# Designing a minibinder for a PqqD family chaperone

The target is the lasso peptide biosynthesis PqqD family chaperone from Paenibacillus.

Target sequence: MAANTAITSTDKIIQAQGGLVTDMDGEKVMMSITNGKYYSLGEVGSRIWELAASPVSMEDIVSALLQEYEVDPAACRTEVAMFLEQLRREGLIHVAPAERL

Starting binder sequence: RFYPKDFPGARELYEKYKNSPPQGPSVGYSAESFRKNKKDVLEILKKYKNKPFPEIKKELLKRAKEKGTPLYLMVLKFLEEGKYEELLLVFEKN

The predicted pose of the binder on its target:
């Protein structure tokens, strides 16, 4: 279902394939074959992208960021959720329920 | 707001020296710049397909300066990584 269902903390996230990704000035930039756009992710966004190279939950992404950055945990969860939804909207990640849970 | 923990004093440094605060995750993008320049990029890729790399690099750098968009530098970066066919796919499909 392609409906706008919010990403839950246990959903699995993984990078979509088929786009071009490289590093410029230490940050990820991307081109989408499907969307006819190019993207830049910034420092923290690039780190999240790297974590999604293998299937990973939103809660594990947040946990990793809280270990690597000094940031308010509630703000981190909110901003990660918003960022992942933006990536899903652009087709740059795939989101699936954790083991059909 | 996302201050790296492995750099002691990072919060103080960012606040003290007029650097922008560390940003949270975000997506920057441009559909307009891509659409506006896609035919030009495609023509360059085809024109320089069998030419020495320095020639296409020089042309892409010239266009980056003329157009004021990061697009041509991104194309150059992907060409340096050997992604010619993938770039063709991007610009031919869109």
């Amino acid at each position: 279902m392609a409906a706008n269902t919010a990403i839950t903390s246990t959903d699995k996230i993984i990078q979509a394939q088929g786009g071009l990704v490289t590093d410029m000035d230490g940050e990820k930039v991307m081109m989408s074959i499907t969307n006819g756009k190019y993207y830049s992710l910034g420092e923290v966004g690039s780190r999240i992208w790297e974590l999604a190279a293998s299937p990973v939950s939103m809660e594990d992404i947040v946990s990793a960021l809280l270990q690597e950055y000094e940031v308010d945990p509630a703000a981190c969860r909110t901003e990660v959720a918003m960022f992942l939804e933006q990536l899903r909207r652009e087709g740059l990640i795939h989101v699936a329920p954790a083991e059909r849970l | 707001r996302f201050y790296p923990k492995d750099f002691p004093g990072a919060r103080e440094l960012y606040e003290k020296y007029k650097n922008s605060p560390p940003q949270g995750p975000s997506v920057g993008y441009s559909a307009e710049s891509f659409r506006k320049n896609k035919k030009d990029v495609l023509e360059i890729l085809k024109k320089y397909k069998n030419k020495p790399f320095p020639e296409i690099k020089k042309e892409l750098l010239k266009r980056a300066k003329e157009k004021g968009t990061p697009l041509y530098l991104m194309v150059l970066k992907f060409l340096e990584e050997g992604k010619y066919e993938e770039l063709l796919l991007v610009f031919e499909k869109n």

All structures and binding outcomes here are computed predictions, with no experimental measurements behind them.

## The binder's loops and the target's nonpolar side chains

What does p.Phe2Trp/p.Val27Leu do to the starting design? Binder Phe2 rests against target Val44, Tyr69, Val71 and Cys76, while binder Val27 meets target Tyr39, Leu41, Phe83, Gln86 and Leu87.

Result: The variant outperforms the start in silico and becomes the working design. Trp2 keeps the old contacts, reaches target Leu65 and hydrogen-bonds to target Glu79. Leu27 trades target Leu41 for Leu92 and gains a backbone hydrogen bond to Gln86. The larger side chains probably fill these mostly nonpolar sites better, though neither substitution can be credited alone.

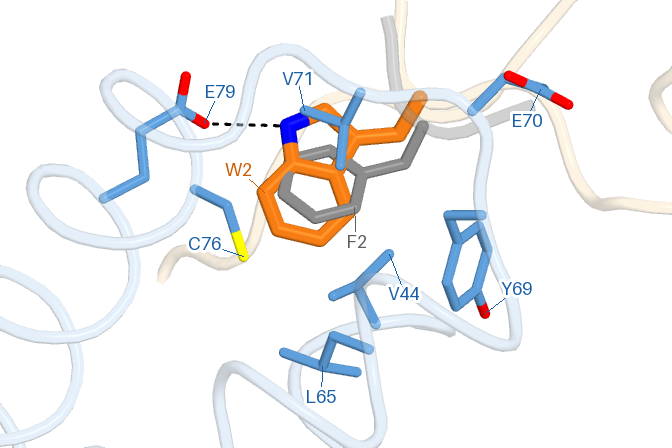
The p.Phe2Trp site, with the old side chain gray, the new one orange and target residues, including Leu65, Tyr69 and Glu79, blue. These views use one predicted model apiece and draw its polar contacts as dashes; only those that persist from model to model count as bonds in the text.

## Target Tyr38, Met31 and the surrounding edges

How does p.Leu71Ile fare, where the binder's leucine lies against target Tyr38?

Result: Computed binding goes down, and Leu71 stays. Ile71 still touches Tyr38, but binder Ser33 loses its hydrogen bond to that tyrosine. Branching nearer the backbone may disturb the fit around the ring.

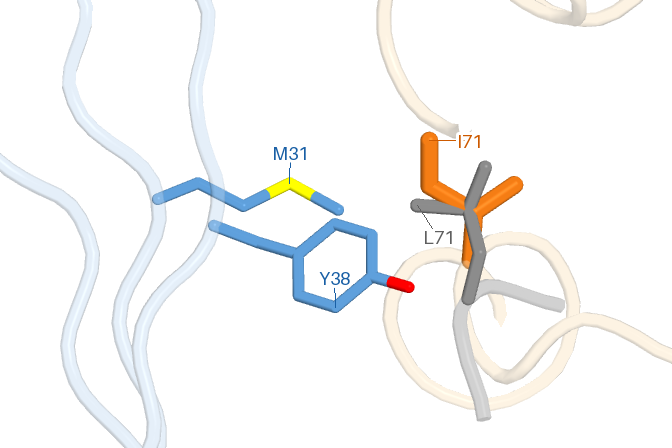
The p.Leu71Ile substitution beside target Met31 and Tyr38.

Binder Leu87 contacts target Leu20, and binder Phe91 contacts target Met31. What follows from p.Leu87Tyr/p.Phe91Arg?

Result: The pair is predicted to impair binding severely and is dropped. No reliable bound arrangement emerges, so new contacts cannot be described. Added bulk and charge may both suit this nonpolar patch poorly.

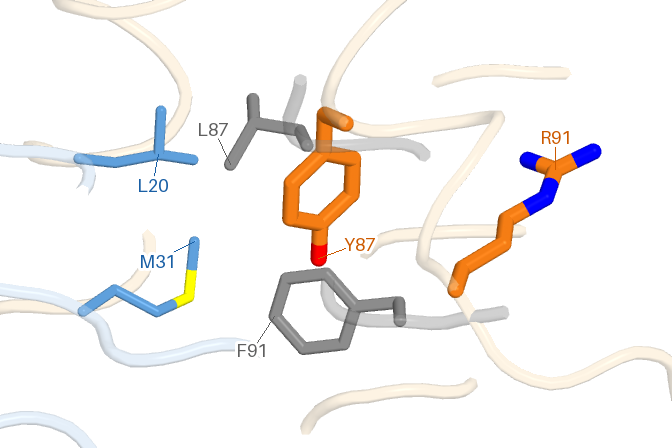
The p.Leu87Tyr/p.Phe91Arg sites with target Leu20 and Met31.

What happens with p.Tyr3Trp/p.Glu86Leu? Binder Tyr3 shares a backbone hydrogen bond with target Glu70, and binder Glu86 touches target Leu20.

Result: Computed binding is about level, so the working design stands. Both contacts persist, and binder Leu89 now meets target Ile33. A bond between backbones plausibly depends little on the side chain.

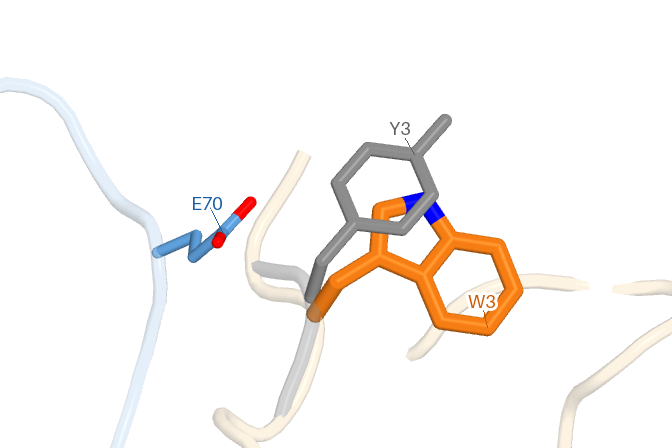
The p.Tyr3Trp substitution next to target Glu70.

Binder Gln23 grazes target Val44, while binder Leu71 leans on target Tyr38. How does p.Gln23Glu/p.Leu71Phe compare?

Result: It underperforms by a wide margin in silico and is set aside. Glu23 remains peripheral, but Phe71 contacts target Met31 instead of Tyr38. Binder Ser33 loses its hold on Tyr38, and binder Tyr29 leaves target Lys37. The ring at position 71 is a likely cause, although the new charge may contribute.

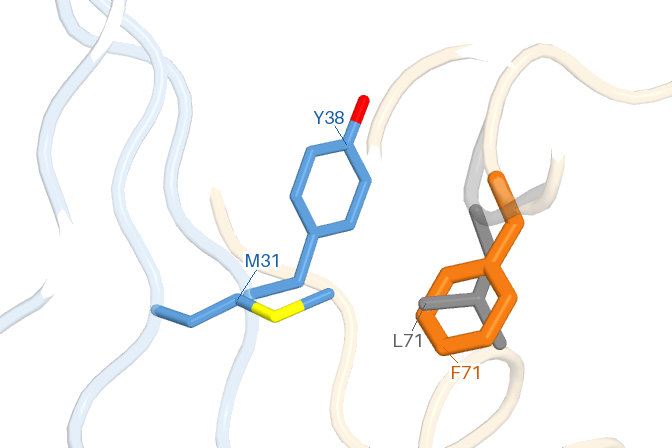
The p.Leu71Phe substitution with target Met31 and Tyr38.

What is the effect of p.Glu81Gln, at a binder helix position that hydrogen-bonds to target Thr22?

Result: The substitution is predicted to impair binding, so Glu81 is kept. Gln81 makes the same hydrogen bond, leaving the decline unexplained by contacts. The negative charge itself may matter.

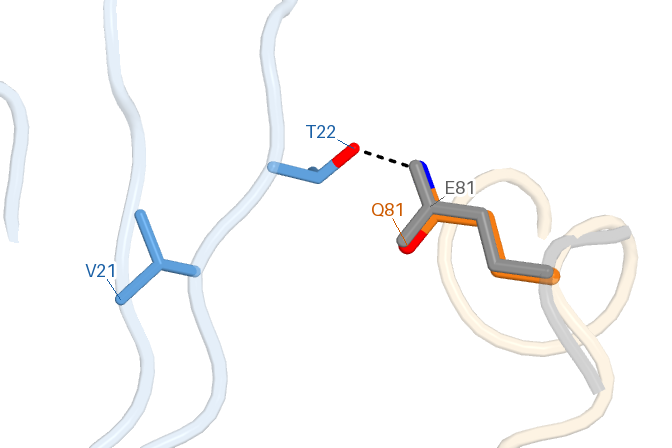
The p.Glu81Gln substitution near target Val21 and Thr22.

Binder Gly24, in a loop, skims target Val44 and Glu79, and binder Ser33 touches and hydrogen-bonds to target Tyr38. What does p.Gly24Phe/p.Ser33Leu do?

Result: Computed binding falls sharply, and neither substitution is retained. Phe24 lies against Glu79, while Leu33 touches Tyr38 without the hydrogen bond. Among other shifts, binder Thr69 also loses its bond to Tyr38. The cost could come from losing either glycine's flexibility or the polar group at position 33.

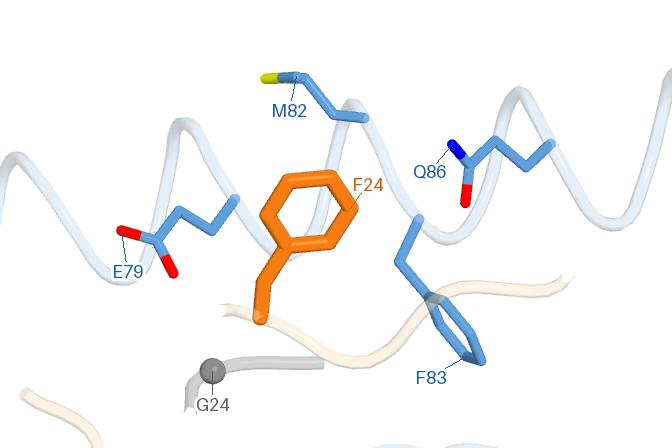
The p.Gly24Phe substitution among target Glu79, Met82, Phe83 and Gln86.

Leu13, in the binder's first helix, contacts target Glu43. How does p.Leu13Val fare?

Result: The variant roughly matches the working design in silico and is not adopted. Val13 has no lasting target contact, suggesting that the leucine's contact contributes little.

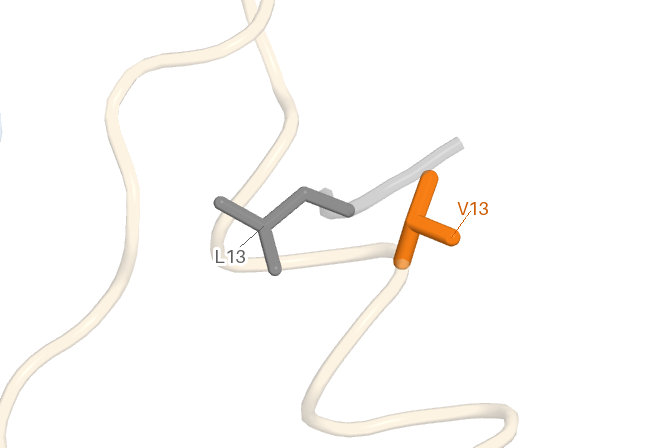
The p.Leu13Val site, with the old binder overlaid on the new pose and no target residue near enough to draw.

What happens when p.Phe91Tyr adds a hydroxyl to the binder ring that rests on target Met31?

Result: Computed binding goes down, and Phe91 remains. Tyr91 only brushes Met31, and binder Phe34 loses target Tyr38. New contacts with target Val21 and Ile33 apparently do not compensate. A wholly nonpolar ring probably suits the methionine better.

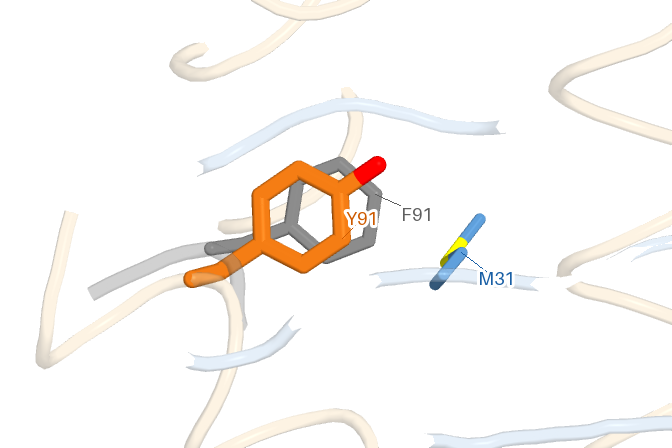
The p.Phe91Tyr substitution beside target Met31.

## The paired strands and their neighbors

Binder Ser26 makes only glancing contact with target Ser40, Leu41, Phe83 and Gln86. What comes of p.Ser26Leu?

Result: Predicted binding is essentially unchanged, and the serine stays. Leu26 engages those residues no more closely, while binder Leu27 loses target Leu92. This loop position seems poorly placed to use extra nonpolar bulk.

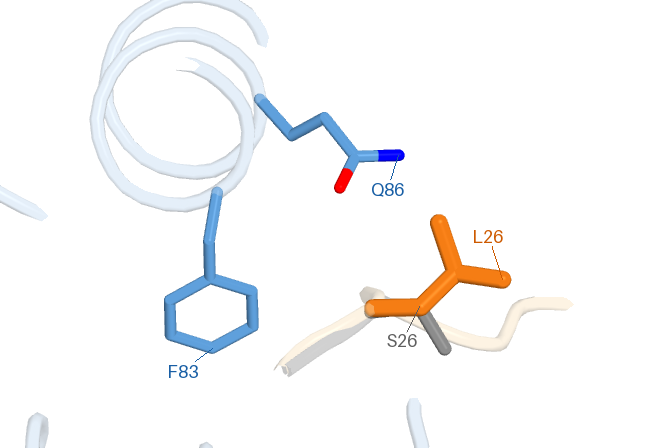
The p.Ser26Leu substitution near target Phe83 and Gln86.

How does p.Ser30Tyr/p.Leu87Phe compare? Ser30, on the binder's strand, pairs backbone to backbone with target Tyr38, and binder Leu87 meets target Leu20.

Result: This variant underperforms greatly in silico and is discarded. Tyr30 keeps the pairing, reaches target Tyr39 and hydrogen-bonds to target Ser40. Phe87 exchanges target Leu20 for Met31, and binder Ser33 sits less closely against Tyr38. Either ring might distort the fit enough to outweigh the added contacts.

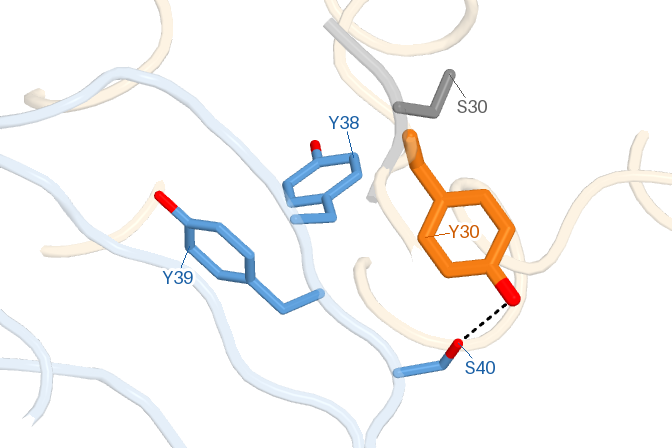
The p.Ser30Tyr substitution along target Tyr38, Tyr39 and Ser40.

## The binder's helices and N-terminal loop

Binder Ser33 hydrogen-bonds to target Tyr38, and binder Pro70, at the start of a helix, lies against the same residue. What does p.Ser33Asp/p.Pro70Arg do?

Result: The pair is predicted to improve binding and joins the working design. Asp33 preserves the contact and hydrogen bond with Tyr38, while Arg70 forms salt bridges with target Asp25 and Glu27. Binder Leu27 also gains target Leu41, and binder Lys77 gains target Met24. Charge pairing is a plausible explanation, but neither substitution is tested alone.

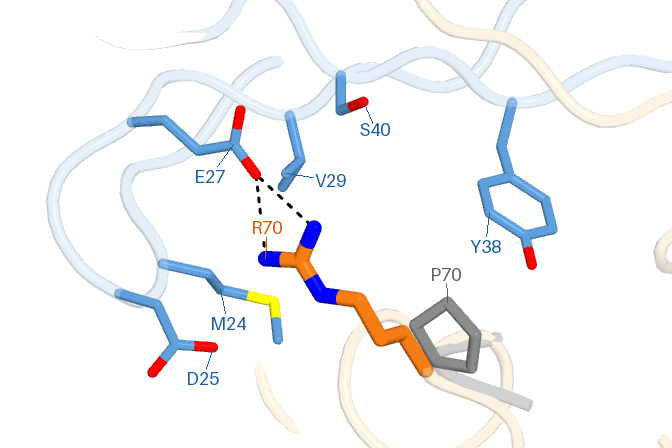
The p.Pro70Arg substitution with target residues including Asp25, Glu27 and Tyr38.

What follows from p.Pro4Val/p.Leu13Gly? Binder Pro4 rests on target Tyr69, which binder Leu13 only grazes in the working design.

Result: Computed binding holds about steady, and the pair is not carried forward. Val4 maintains the Tyr69 contact, whereas Gly13 has no consistent partner. Valine appears able to stand in for proline, and position 13 again seems to matter little.

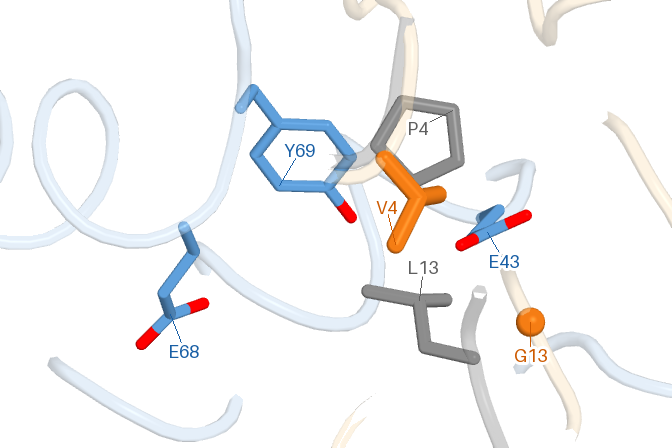
The p.Pro4Val/p.Leu13Gly sites with target Glu43, Glu68 and Tyr69.

Lys16, in the binder's first helix, brushes target Gly26. How does p.Lys16His fare?

Result: The variant performs about equally in silico, so Lys16 stays. His16 makes no persistent target contact. Binder Arg11 gains a salt bridge to target Glu70 as contacts with target Gln67 and Glu43 lapse, and these shifts may cancel.

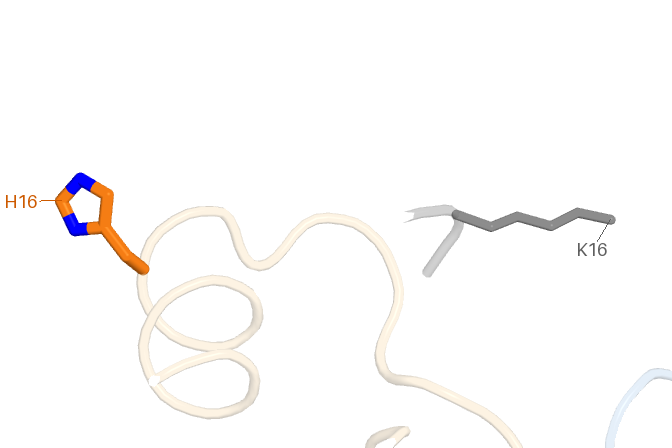
The p.Lys16His site, with the old binder superimposed on the new pose and no target residue within drawing range.

What is the effect of p.Thr69Ser, at a binder loop position that hydrogen-bonds to target Tyr38?

Result: Computed binding goes up, and Ser69 enters the working design. The serine has no stable target contact, and binder Ala31 loses target Lys37. However, binder Met74, Leu87 and Leu89 gain contacts with target Met30, Met31 and Ile33, respectively. Removing the methyl group may let the following helices settle closer to the target.

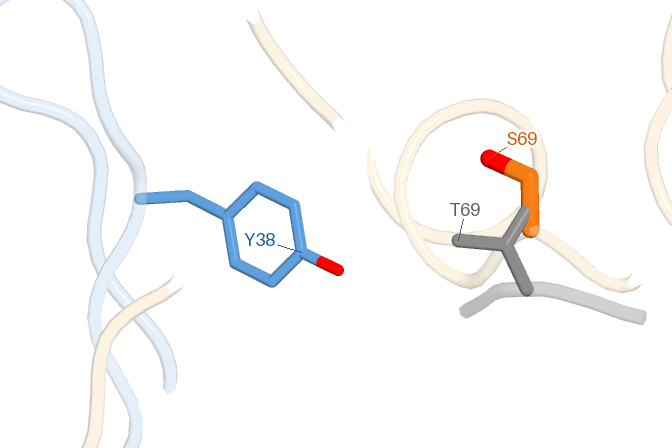
The p.Thr69Ser substitution near target Tyr38.

Binder Asp33 hydrogen-bonds to target Tyr38, and binder Glu81 to target Thr22. What happens with p.Asp33Asn/p.Glu81Trp?

Result: The pair is predicted to impair binding markedly and is rejected. Both hydrogen bonds survive, but binder Met74 and Leu87 lose target Met30 and Met31, and binder Lys77 loses its bond to the backbone of target Asp23. Tryptophan's bulk may shift the helices, or the loss of either negative charge may be responsible.

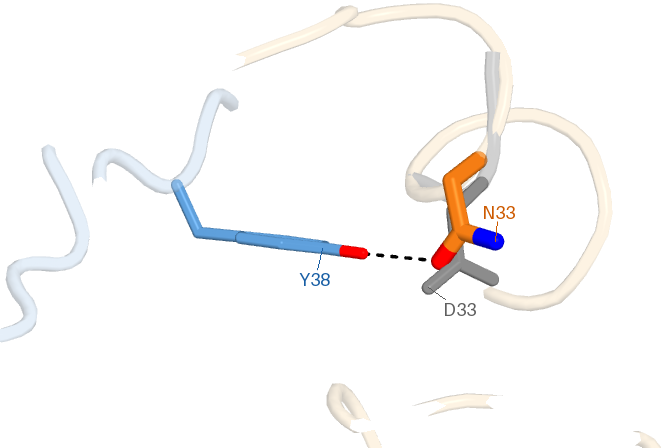
The p.Asp33Asn substitution beside target Tyr38.

## The whole interface

The best design carries p.Phe2Trp/p.Val27Leu/p.Ser33Asp/p.Thr69Ser/p.Pro70Arg and far outperforms the start in silico.

Final sequence: RWYPKDFPGARELYEKYKNSPPQGPSLGYSAEDFRKNKKDVLEILKKYKNKPFPEIKKELLKRAKEKGSRLYLMVLKFLEEGKYEELLLVFEKN

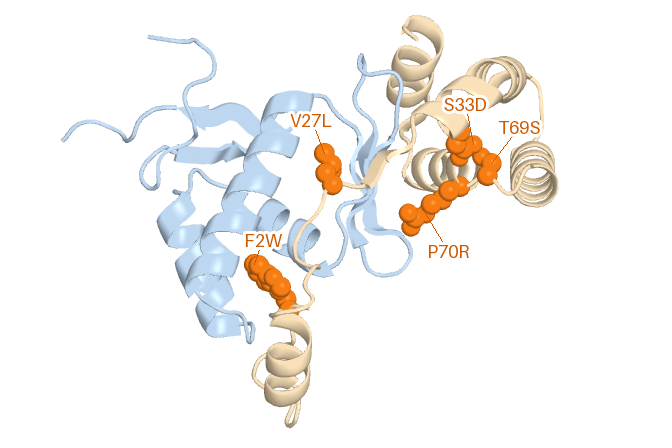
The final complex, with the target pale blue, the binder pale orange and side chains that differ from the start as orange spheres.

The predictions favor a large aromatic at binder position 2, against target Val44, Leu65 and Tyr69, together with leucine at 27, against target Phe83 and Leu87. Binder Gly28 and Ser30 retain backbone pairing with target Ser40 and Tyr38.

Around target Tyr38, they favor binder Leu71 and a small hydrogen-bonding residue at 33, best as aspartate combined with an Arg70 that reaches target Asp25 and Glu27. Serine is preferred to threonine at binder position 69, even at the cost of a hydrogen bond. The nonpolar surface around target Leu20 and Met31 is covered by binder Met74, Phe78, Leu87 and Phe91, with glutamate preferred at 81 beside target Thr22.

The predictions disfavor binder Ile71, Gln81 and Tyr91 individually. Aromatic replacements at 24, 30, 71, 81 and 87, along with Leu33 and Arg91, also warrant caution, although that evidence comes only from paired substitutions. The changes tried at binder positions 3, 4, 13, 16, 26 and 86 make little difference to computed binding.